Mutating a minibinder against a galactitol-specific IIB component

The surface this binder covers joins a short helical stretch, neighbouring strands and several loops, and it mixes small hydrophobic side chains with polar groups. It belongs to the putative galactitol-specific IIB component of a PTS system from the Terrabacteria group. All structures and binding outcomes here come from computation, with none measured in the laboratory.

Target sequence: MKKCKILCVCGSGTVSSAMVAGKITEQLNERGWEVHAVETSPNGVETALSGDTYDLIACVSPVYQDFGIPKVNAVGMLTGMSENQVIEECLKILDNK

Starting binder, 66 residues: SSLPGRVAYFRARLKRLHLLMQKEDLVAFKADFDEVEVMLGKETAPDFAAPHRILRILKSVYREYQ

Co-folded model of the target and the binder:
Amino acid sequence: MKKCKILCVCGSGTVSSAMVAGKITEQLNERGWEVHAVETSPNGVETALSGDTYDLIACVSPVYQDFGIPKVNAVGMLTGMSENQVIEECLKILDNK
Amino acid sequence: SSLPGRVAYFRARLKRLHLLMQKEDLVAFKADFDEVEVMLGKETAPDFAAPHRILRILKSVYREYQ
């Protein structure tokens, strides 16, 4: 399987960044990607990025600063209303890495 | 209107809210959200459980943008 590392960003008031990270991981696994997902809060993004290389940032909470890493709005994984769209955006990024 | 029709109506309204959130059009989102929250708040049948859950999720996400 191809390997990727994803930073999942979720605020303290959001139900579960672990659930979003898990759903993205599961669906990308089905598409041939081994996923290492790391969870952080908005305040932890810069620290996480300084400590490792990430292929994309999956945002459940907004990340306004541009760190030079592609961002994907992952709210659709939480609501269930646009899961395929979120995964397609992730794959577009990953297939061009 | 019929129970299934009202559920379908709210599902459509929630999809519109979701798309507004994806676009980060927060002004339009807030205006539409406030209306939907009042209207959906009047629906208590178990058939509206998923609409209520989705509305709560969207509210939580909106707060993250604040």
């Amino acid at each position: 399987m191809k390997k990727c590392k994803i930073l999942c960003v979720c605020g303290s008031g959001t139900v579960s960044s672990a659930m979003v990270a898990g759903k993205i991981t599961e669906q990308l696994n089905e598409r041939g990607w081994e996923v290492h997902a790391v969870e952080t809060s908005p305040n932890g993004v810069e620290t996480a990025l300084s400590g490792d290389t990430y292929d994309l940032i999956a945002c459940v909470s907004p990340v306004y600063q541009d760190f030079g890493i592609p961002k994907v709005n992952a709210v659709g994984m939480l609501t269930g209303m646009s899961e395929n769209q979120v995964i397609e955006e992730c794959l577009k990024i990953l297939d061009n890495k | 209107s019929s129970l299934p029709g009202r559920v379908a109506y709210f599902r459509a309204r929630l999809k519109r809210l979701h798309l507004l959130m994806q676009k980060e059009d927060l002004v339009a989102f807030k205006a539409d959200f406030d209306e939907v929250e009042v209207m959906l708040g009047k629906e208590t049948a178990p058939d509206f459980a998923a609409p209520h859950r989705i509305l709560r999720i969207l509210k939580s996400v909106y707060r993250e943008y604040q």

In the starting model, His18 on the binder's first helix touches target Val75, Thr79 and Met81 and hydrogen-bonds to Thr79 and Ser82. From the binder's third helix, Ile54, Ile57, Leu58 and Val61 cover the target's Val75-to-Met81 stretch, while Glu64 and Tyr65 reach its loops. Each round mutates the current lead, initially this design, and is compared with it.

1. How does Y65L affect predicted recognition of the target? Recognition suffers. Tyr65, at the end of the binder's third helix, rests against target Pro62, whereas the leucine variant has no reliable placement. Aromatic rings stack well on proline, so losing the ring may be the cost. The starting design stays.

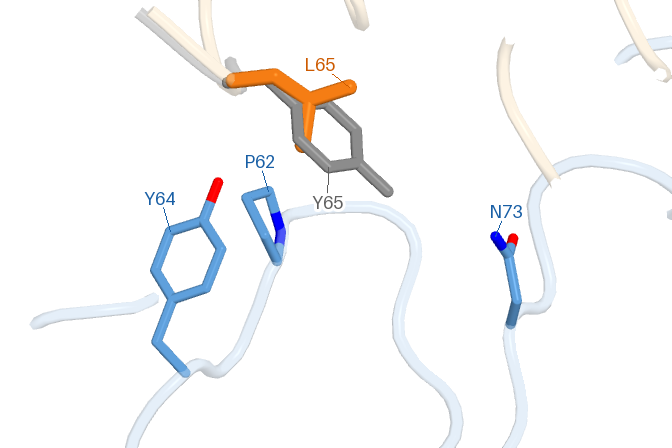
Y65L near target Pro62, Tyr64 and Asn73, with the old side chain gray, the new one orange and target residues blue. Throughout, dashed lines are the polar contacts of just the one model drawn; a bond that most other predictions lack is treated as absent in the text.

2. Does L14W raise predicted binding? It doesn't; it lowers it, and is dropped. Leu14, on the binder's first helix, only grazes target Met81. The tryptophan variant cannot be placed with confidence, perhaps because the large ring crowds this edge.

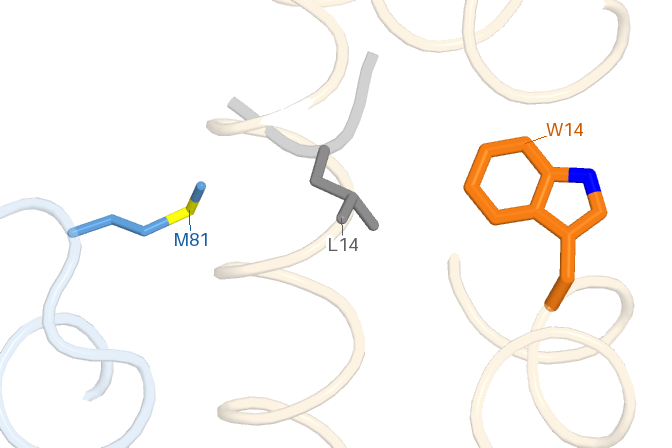
L14W, overlaid on the earlier design's pose, beside target Met81.

3. Do K15E and M21F compromise predicted binding? No, they roughly match the current lead, which stays. On the binder's first helix, Lys15 brushes target Met81 and Met21 has no lasting contact. The variant's pose is uncertain, so contacts cannot explain why a charge reversal and an added ring change so little.

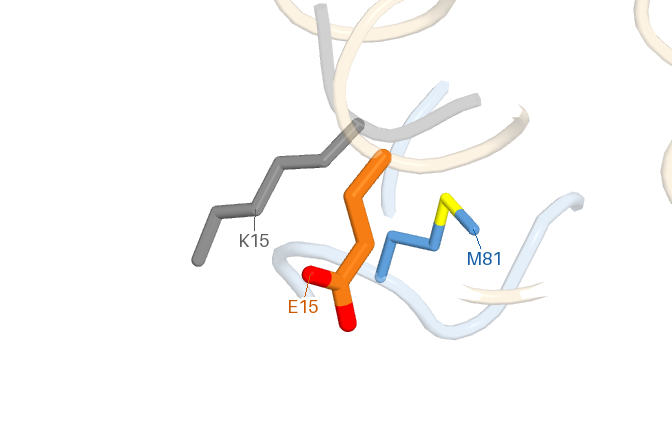
K15E beside target Met81.

4. What binding outcome is expected from R56K? Likely comparable, so the current lead is unchanged. Neither side chain at this third-helix position steadily touches the target, and both are positive. Binder His18 loses its hydrogen bond to target Thr79, with little apparent effect.

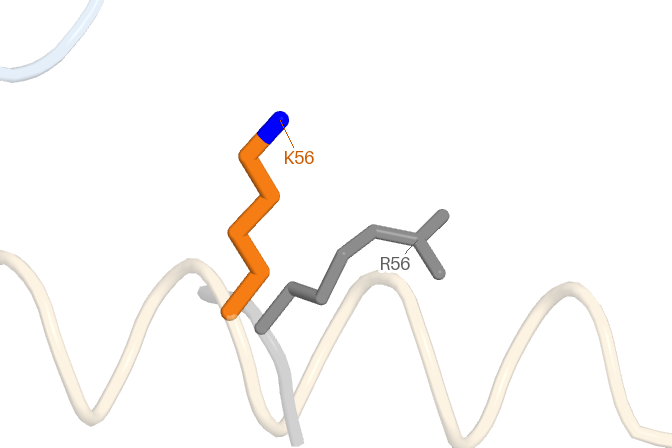
R56K, with no target residue close enough to draw.

5. Is the E64K variant predicted to be the better binder? No, it is predicted worse and set aside. Glu64, on the binder's third helix, touches target Gly11 and hydrogen-bonds to Ser61. Lysine yields no dependable pose, plausibly because its positive tip cannot accept a hydrogen bond as the carboxylate does.

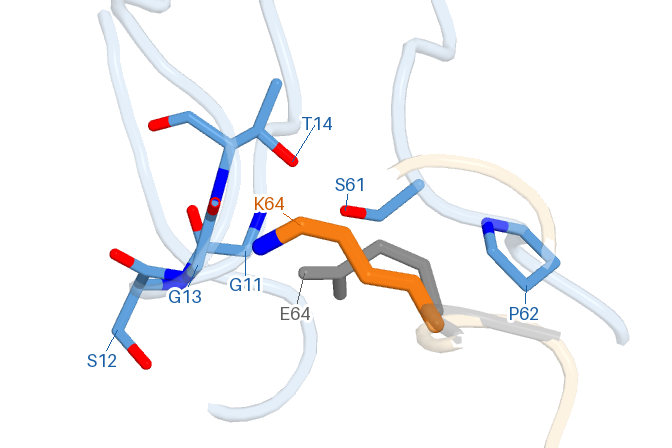
E64K, overlaid on the earlier design's pose, near target Gly11, Ser61 and Pro62.

6. Do A50E and Y65W make the binder less effective in the model? No, more effective, and the pair becomes the current lead. Third-helix position 50 has no steady contact either way. Where binder Tyr65 touched only target Pro62, Trp65 spreads across Cys59, Val60, Ser61, Pro62, Asn73 and Val75. It also hydrogen-bonds to the Val60 backbone and, through its own backbone, to target Tyr64. Binder Lys15 and Glu24 gain hydrogen bonds too. The broad indole is the likelier cause, though this round cannot separate the mutations.

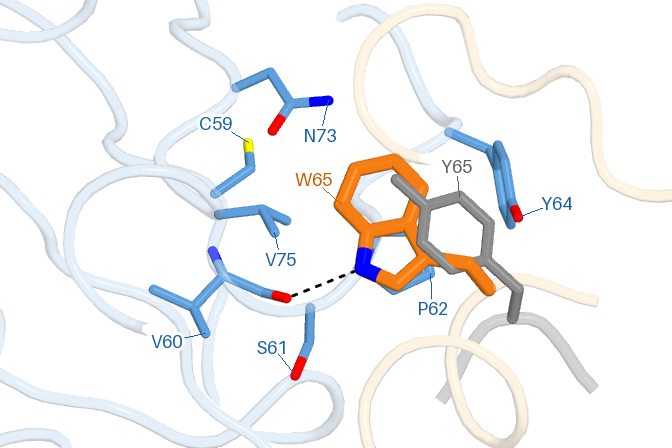
Y65W among target Cys59, Val60, Ser61, Pro62, Tyr64, Asn73 and Val75.

7. What do M21F and I57Y do to modelled recognition? It improves, and both are carried forward. Binder Met21 had been skimming target Asn73 and Val75; Phe21 rests on Val75 and makes a backbone hydrogen bond to Asn73. On the third helix, Tyr57 meets target Thr79, where Ile57 met Leu78. Binder Arg11, Leu19 and Gln22 gain contacts while Lys15, His18 and Glu24 lose some, so the credit cannot be assigned.

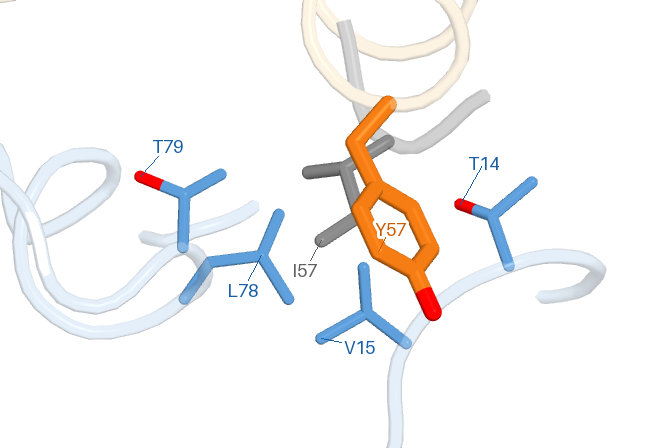
I57Y near target Thr14, Val15, Leu78 and Thr79.

8. Do K15P and E64P raise expected binding? They don't; they lower it sharply and are discarded. Binder Lys15 lightly touches target Met81, while Glu64 hydrogen-bonds to Ser61 and lies against Pro62. No trustworthy pose emerges. Proline lacks the backbone NH that helices rely on, so either substitution could distort its helix.

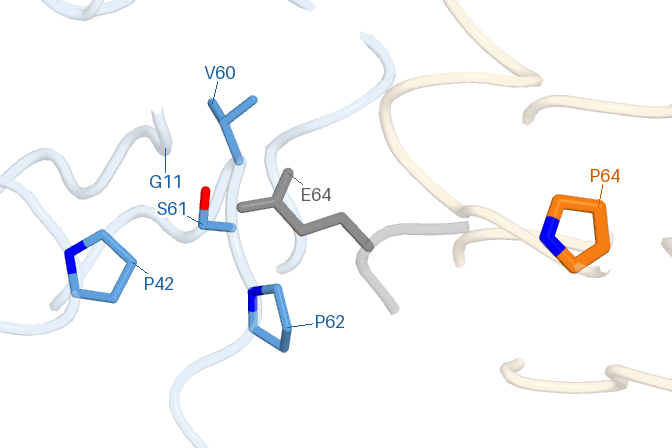
E64P, overlaid on the earlier design's pose, near target Gly11, Ser61 and Pro62.

9. Does W65Y compromise predicted binding? Yes, severely, so Trp65 stays. Its broad contact with the target's Cys59-to-Pro62 segment, Asn73 and Val75 gives way to an uncertain pose. This reversal isolates position 65 and suggests that a single ring cannot replace the indole's larger face and NH donor.

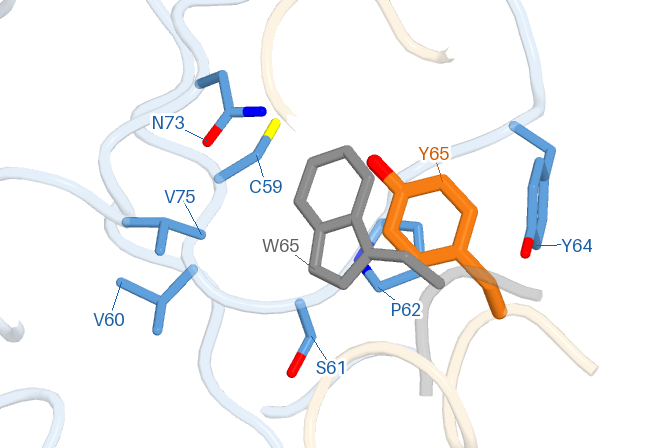
W65Y among target Cys59, Val60, Pro62, Asn73 and Val75.

10. What is the expected outcome of S60A with W65Y? Likely much impaired, and neither is kept. Ser60, on the binder's third helix, hardly reaches target Thr14, and the variant has no settled pose. Round 9 suggests that losing Trp65 is enough to account for the drop.

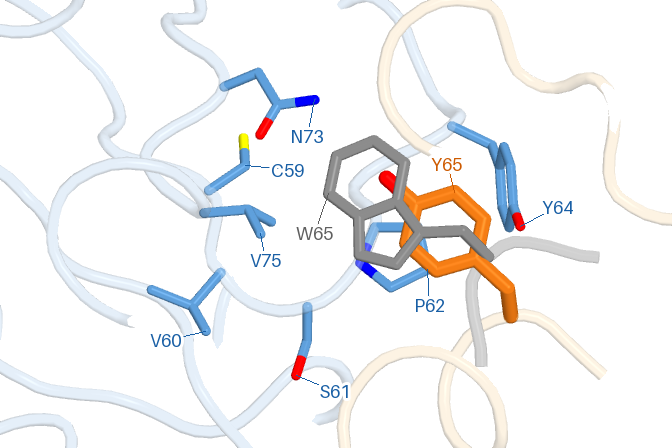
W65Y near target Val60, Ser61, Pro62 and Tyr64.

11. Is the variant with Q22W and W65M predicted to bind better? No, far worse, so the current lead holds. Gln22, on the binder's first helix, hydrogen-bonds to target Glu89 and the Asn73 backbone. The variant, whose placement is unreliable, gives up both that amide and the ring at position 65, and either loss could matter.

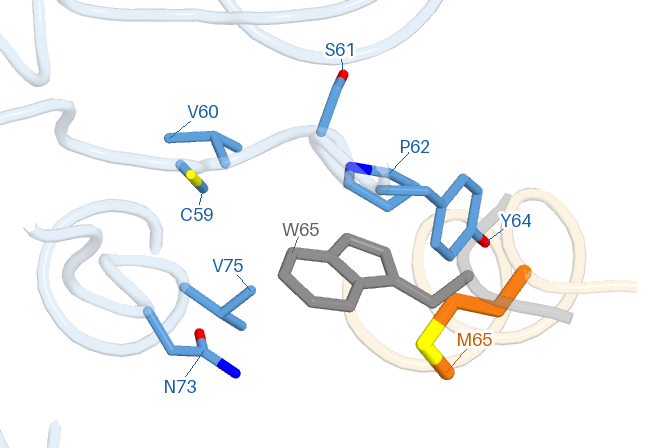
W65M, overlaid on the earlier design's pose, near target Val60, Pro62 and Asn73.

12. Do R11M and L14Y leave the binder less effective in prediction? Yes, and both are dropped. First-helix Arg11 and Leu14 each lie against target Met81, while the variant lacks a convincing pose. As in round 2, an aromatic at position 14 may fit poorly, but losing arginine could also contribute.

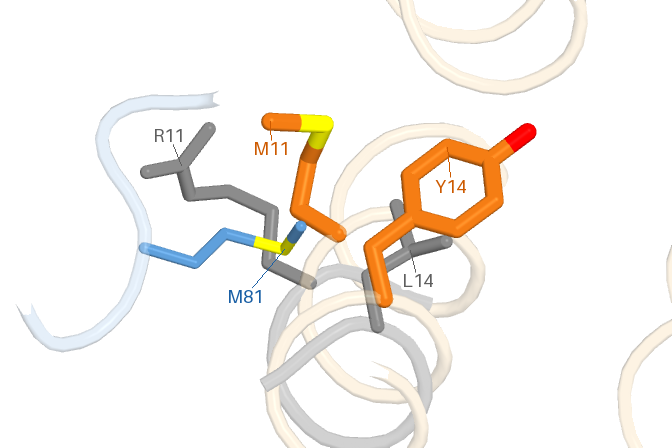
L14Y and R11M beside target Met81.

13. How does H18T change predicted recognition? It improves, giving a new current lead. Like histidine, binder Thr18 hydrogen-bonds to target Thr79 and touches Thr79 and Met81. Binder Lys15 now reaches Met81, Gln22 bonds to target Ser82, and Tyr57 shifts from Thr79 to Leu78, although Leu14 and Trp65 lose some packing. The smaller side chain may let the helix settle more comfortably.

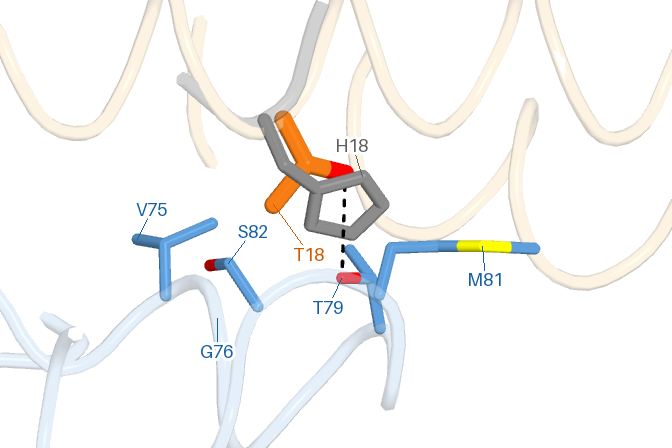
H18T near target Val75, Gly76, Thr79, Met81 and Ser82.

14. Does F21M raise computed binding? It does, by a large margin, and is carried forward. Binder Met21 keeps phenylalanine's contact with target Val75 and backbone hydrogen bond to Asn73, while neighbouring Gln22 gains a bond to the target's Gly76 backbone. That hardly explains so large a gain, though flexible methionine may fit better here. In hindsight, round 7 may have owed more to Tyr57.

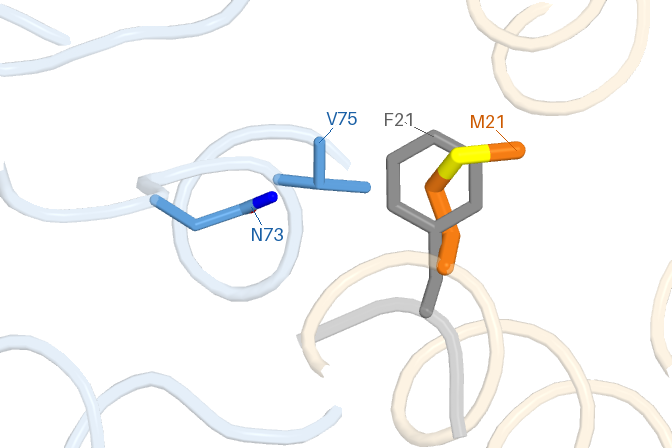
F21M beside target Asn73 and Val75.

15. Does I54L compromise modelled binding? Yes, so isoleucine stays. On the binder's third helix, Ile54 touches target Thr79; Leu54 touches both Thr79 and Met81, and binder Leu14 regains Met81. These added contacts do not explain the decline, a reminder that touching more need not mean fitting better.

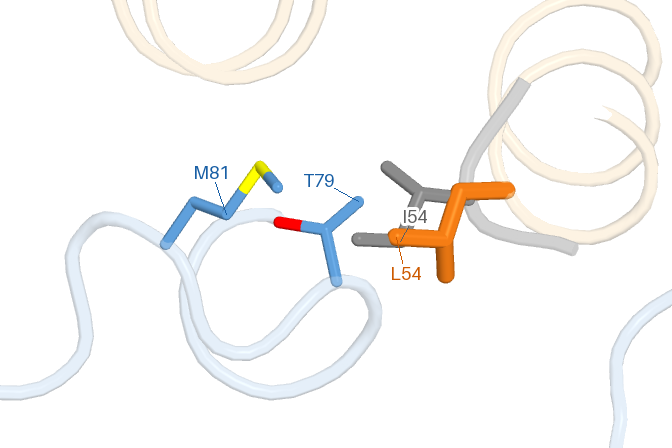
I54L beside target Thr79 and Met81.

16. What outcome is expected from Q22F? Binding is likely much impaired, and the mutation is dropped. Binder Gln22 leans on target Asn73 and hydrogen-bonds to Ser82 and the Gly76 backbone. Phe22 touches Asn73 and Glu89 but makes neither bond, probably because a nonpolar ring offers these polar groups no partner.

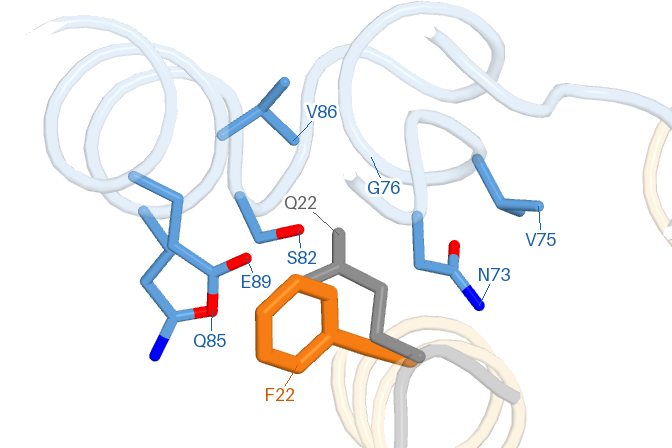
Q22F among target Asn73, Gly76, Ser82 and Glu89.

17. Is M21R predicted to give the better binder? No, a far worse one, so methionine remains. Binder Met21 nestles against target Val75, with its backbone bonded to Asn73, whereas arginine leaves the pose in doubt. Placing a charge against this hydrophobic spot is probably costly.

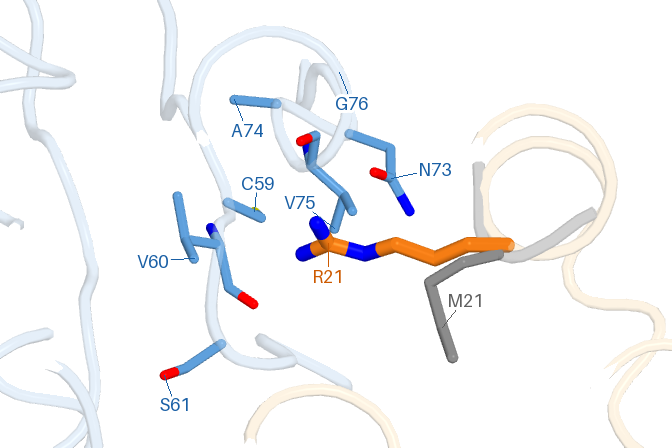
M21R, overlaid on the earlier design's pose, near target Asn73, Ala74 and Val75.

18. Do V61F and W65K make the binder less effective in the model? Yes, much less, and neither is kept. Binder Phe61 extends valine's contact with target Val75 to Val60, Pro62 and Asn73. Lys65 touches Pro62 and Tyr64 and keeps the backbone bond to Tyr64, but loses tryptophan's wider packing and bond to Val60. The new ring apparently cannot make up for the indole, though its own effect is not isolated.

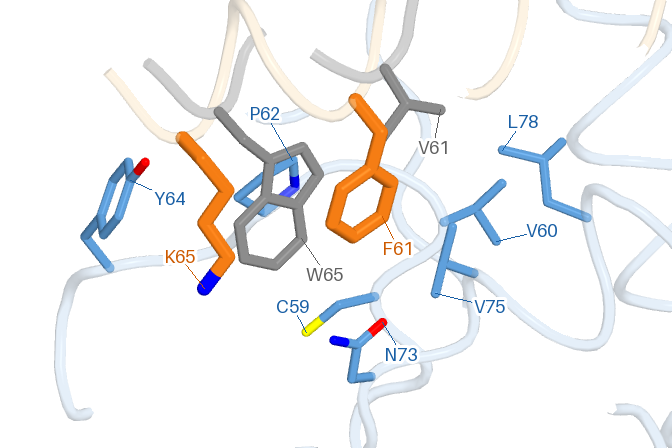
W65K and V61F near target Val60, Pro62, Tyr64, Asn73 and Val75.

The best design overall comes from round 14 and carries H18T, A50E, I57Y and Y65W. It is predicted to bind far better than the start, with a confidently modelled interface.

Final binder: SSLPGRVAYFRARLKRLTLLMQKEDLVAFKADFDEVEVMLGKETAPDFAEPHRILRYLKSVYREWQ

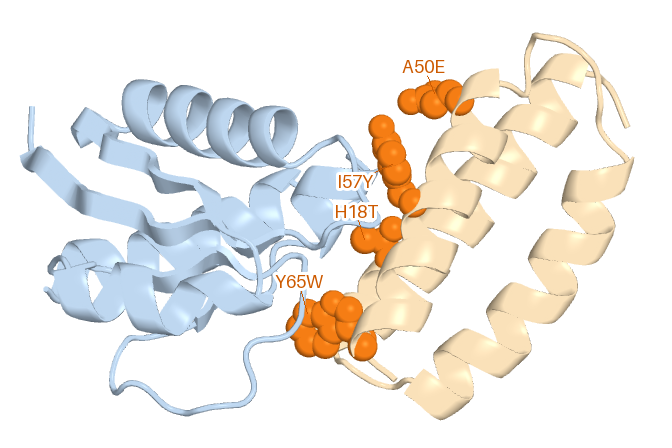
The final complex, with the target pale blue, the binder pale orange and side chains that differ from the start as orange spheres.

Against this target, the predictions favor tryptophan at binder position 65, covering the target's Cys59-to-Pro62 segment and Asn73, with Glu64 alongside bonding to Ser61. On the first helix they favor small, polar Thr18 against target Thr79, flexible, uncharged Met21 on Val75, and the Gln22 amide bonding to Gly76 and Ser82. Binder Ile54, Tyr57, Leu58 and Val61 supply hydrophobic cover for target Val75, Leu78 and Thr79, and Arg11 and Lys15 flank Met81, though of these only Ile54 is tested alone.

The predictions argue against replacing binder Trp65, putting aromatics at 14 or 22, placing arginine at 21 or lysine at 64, swapping Ile54 for leucine, and introducing prolines into the contacting helices.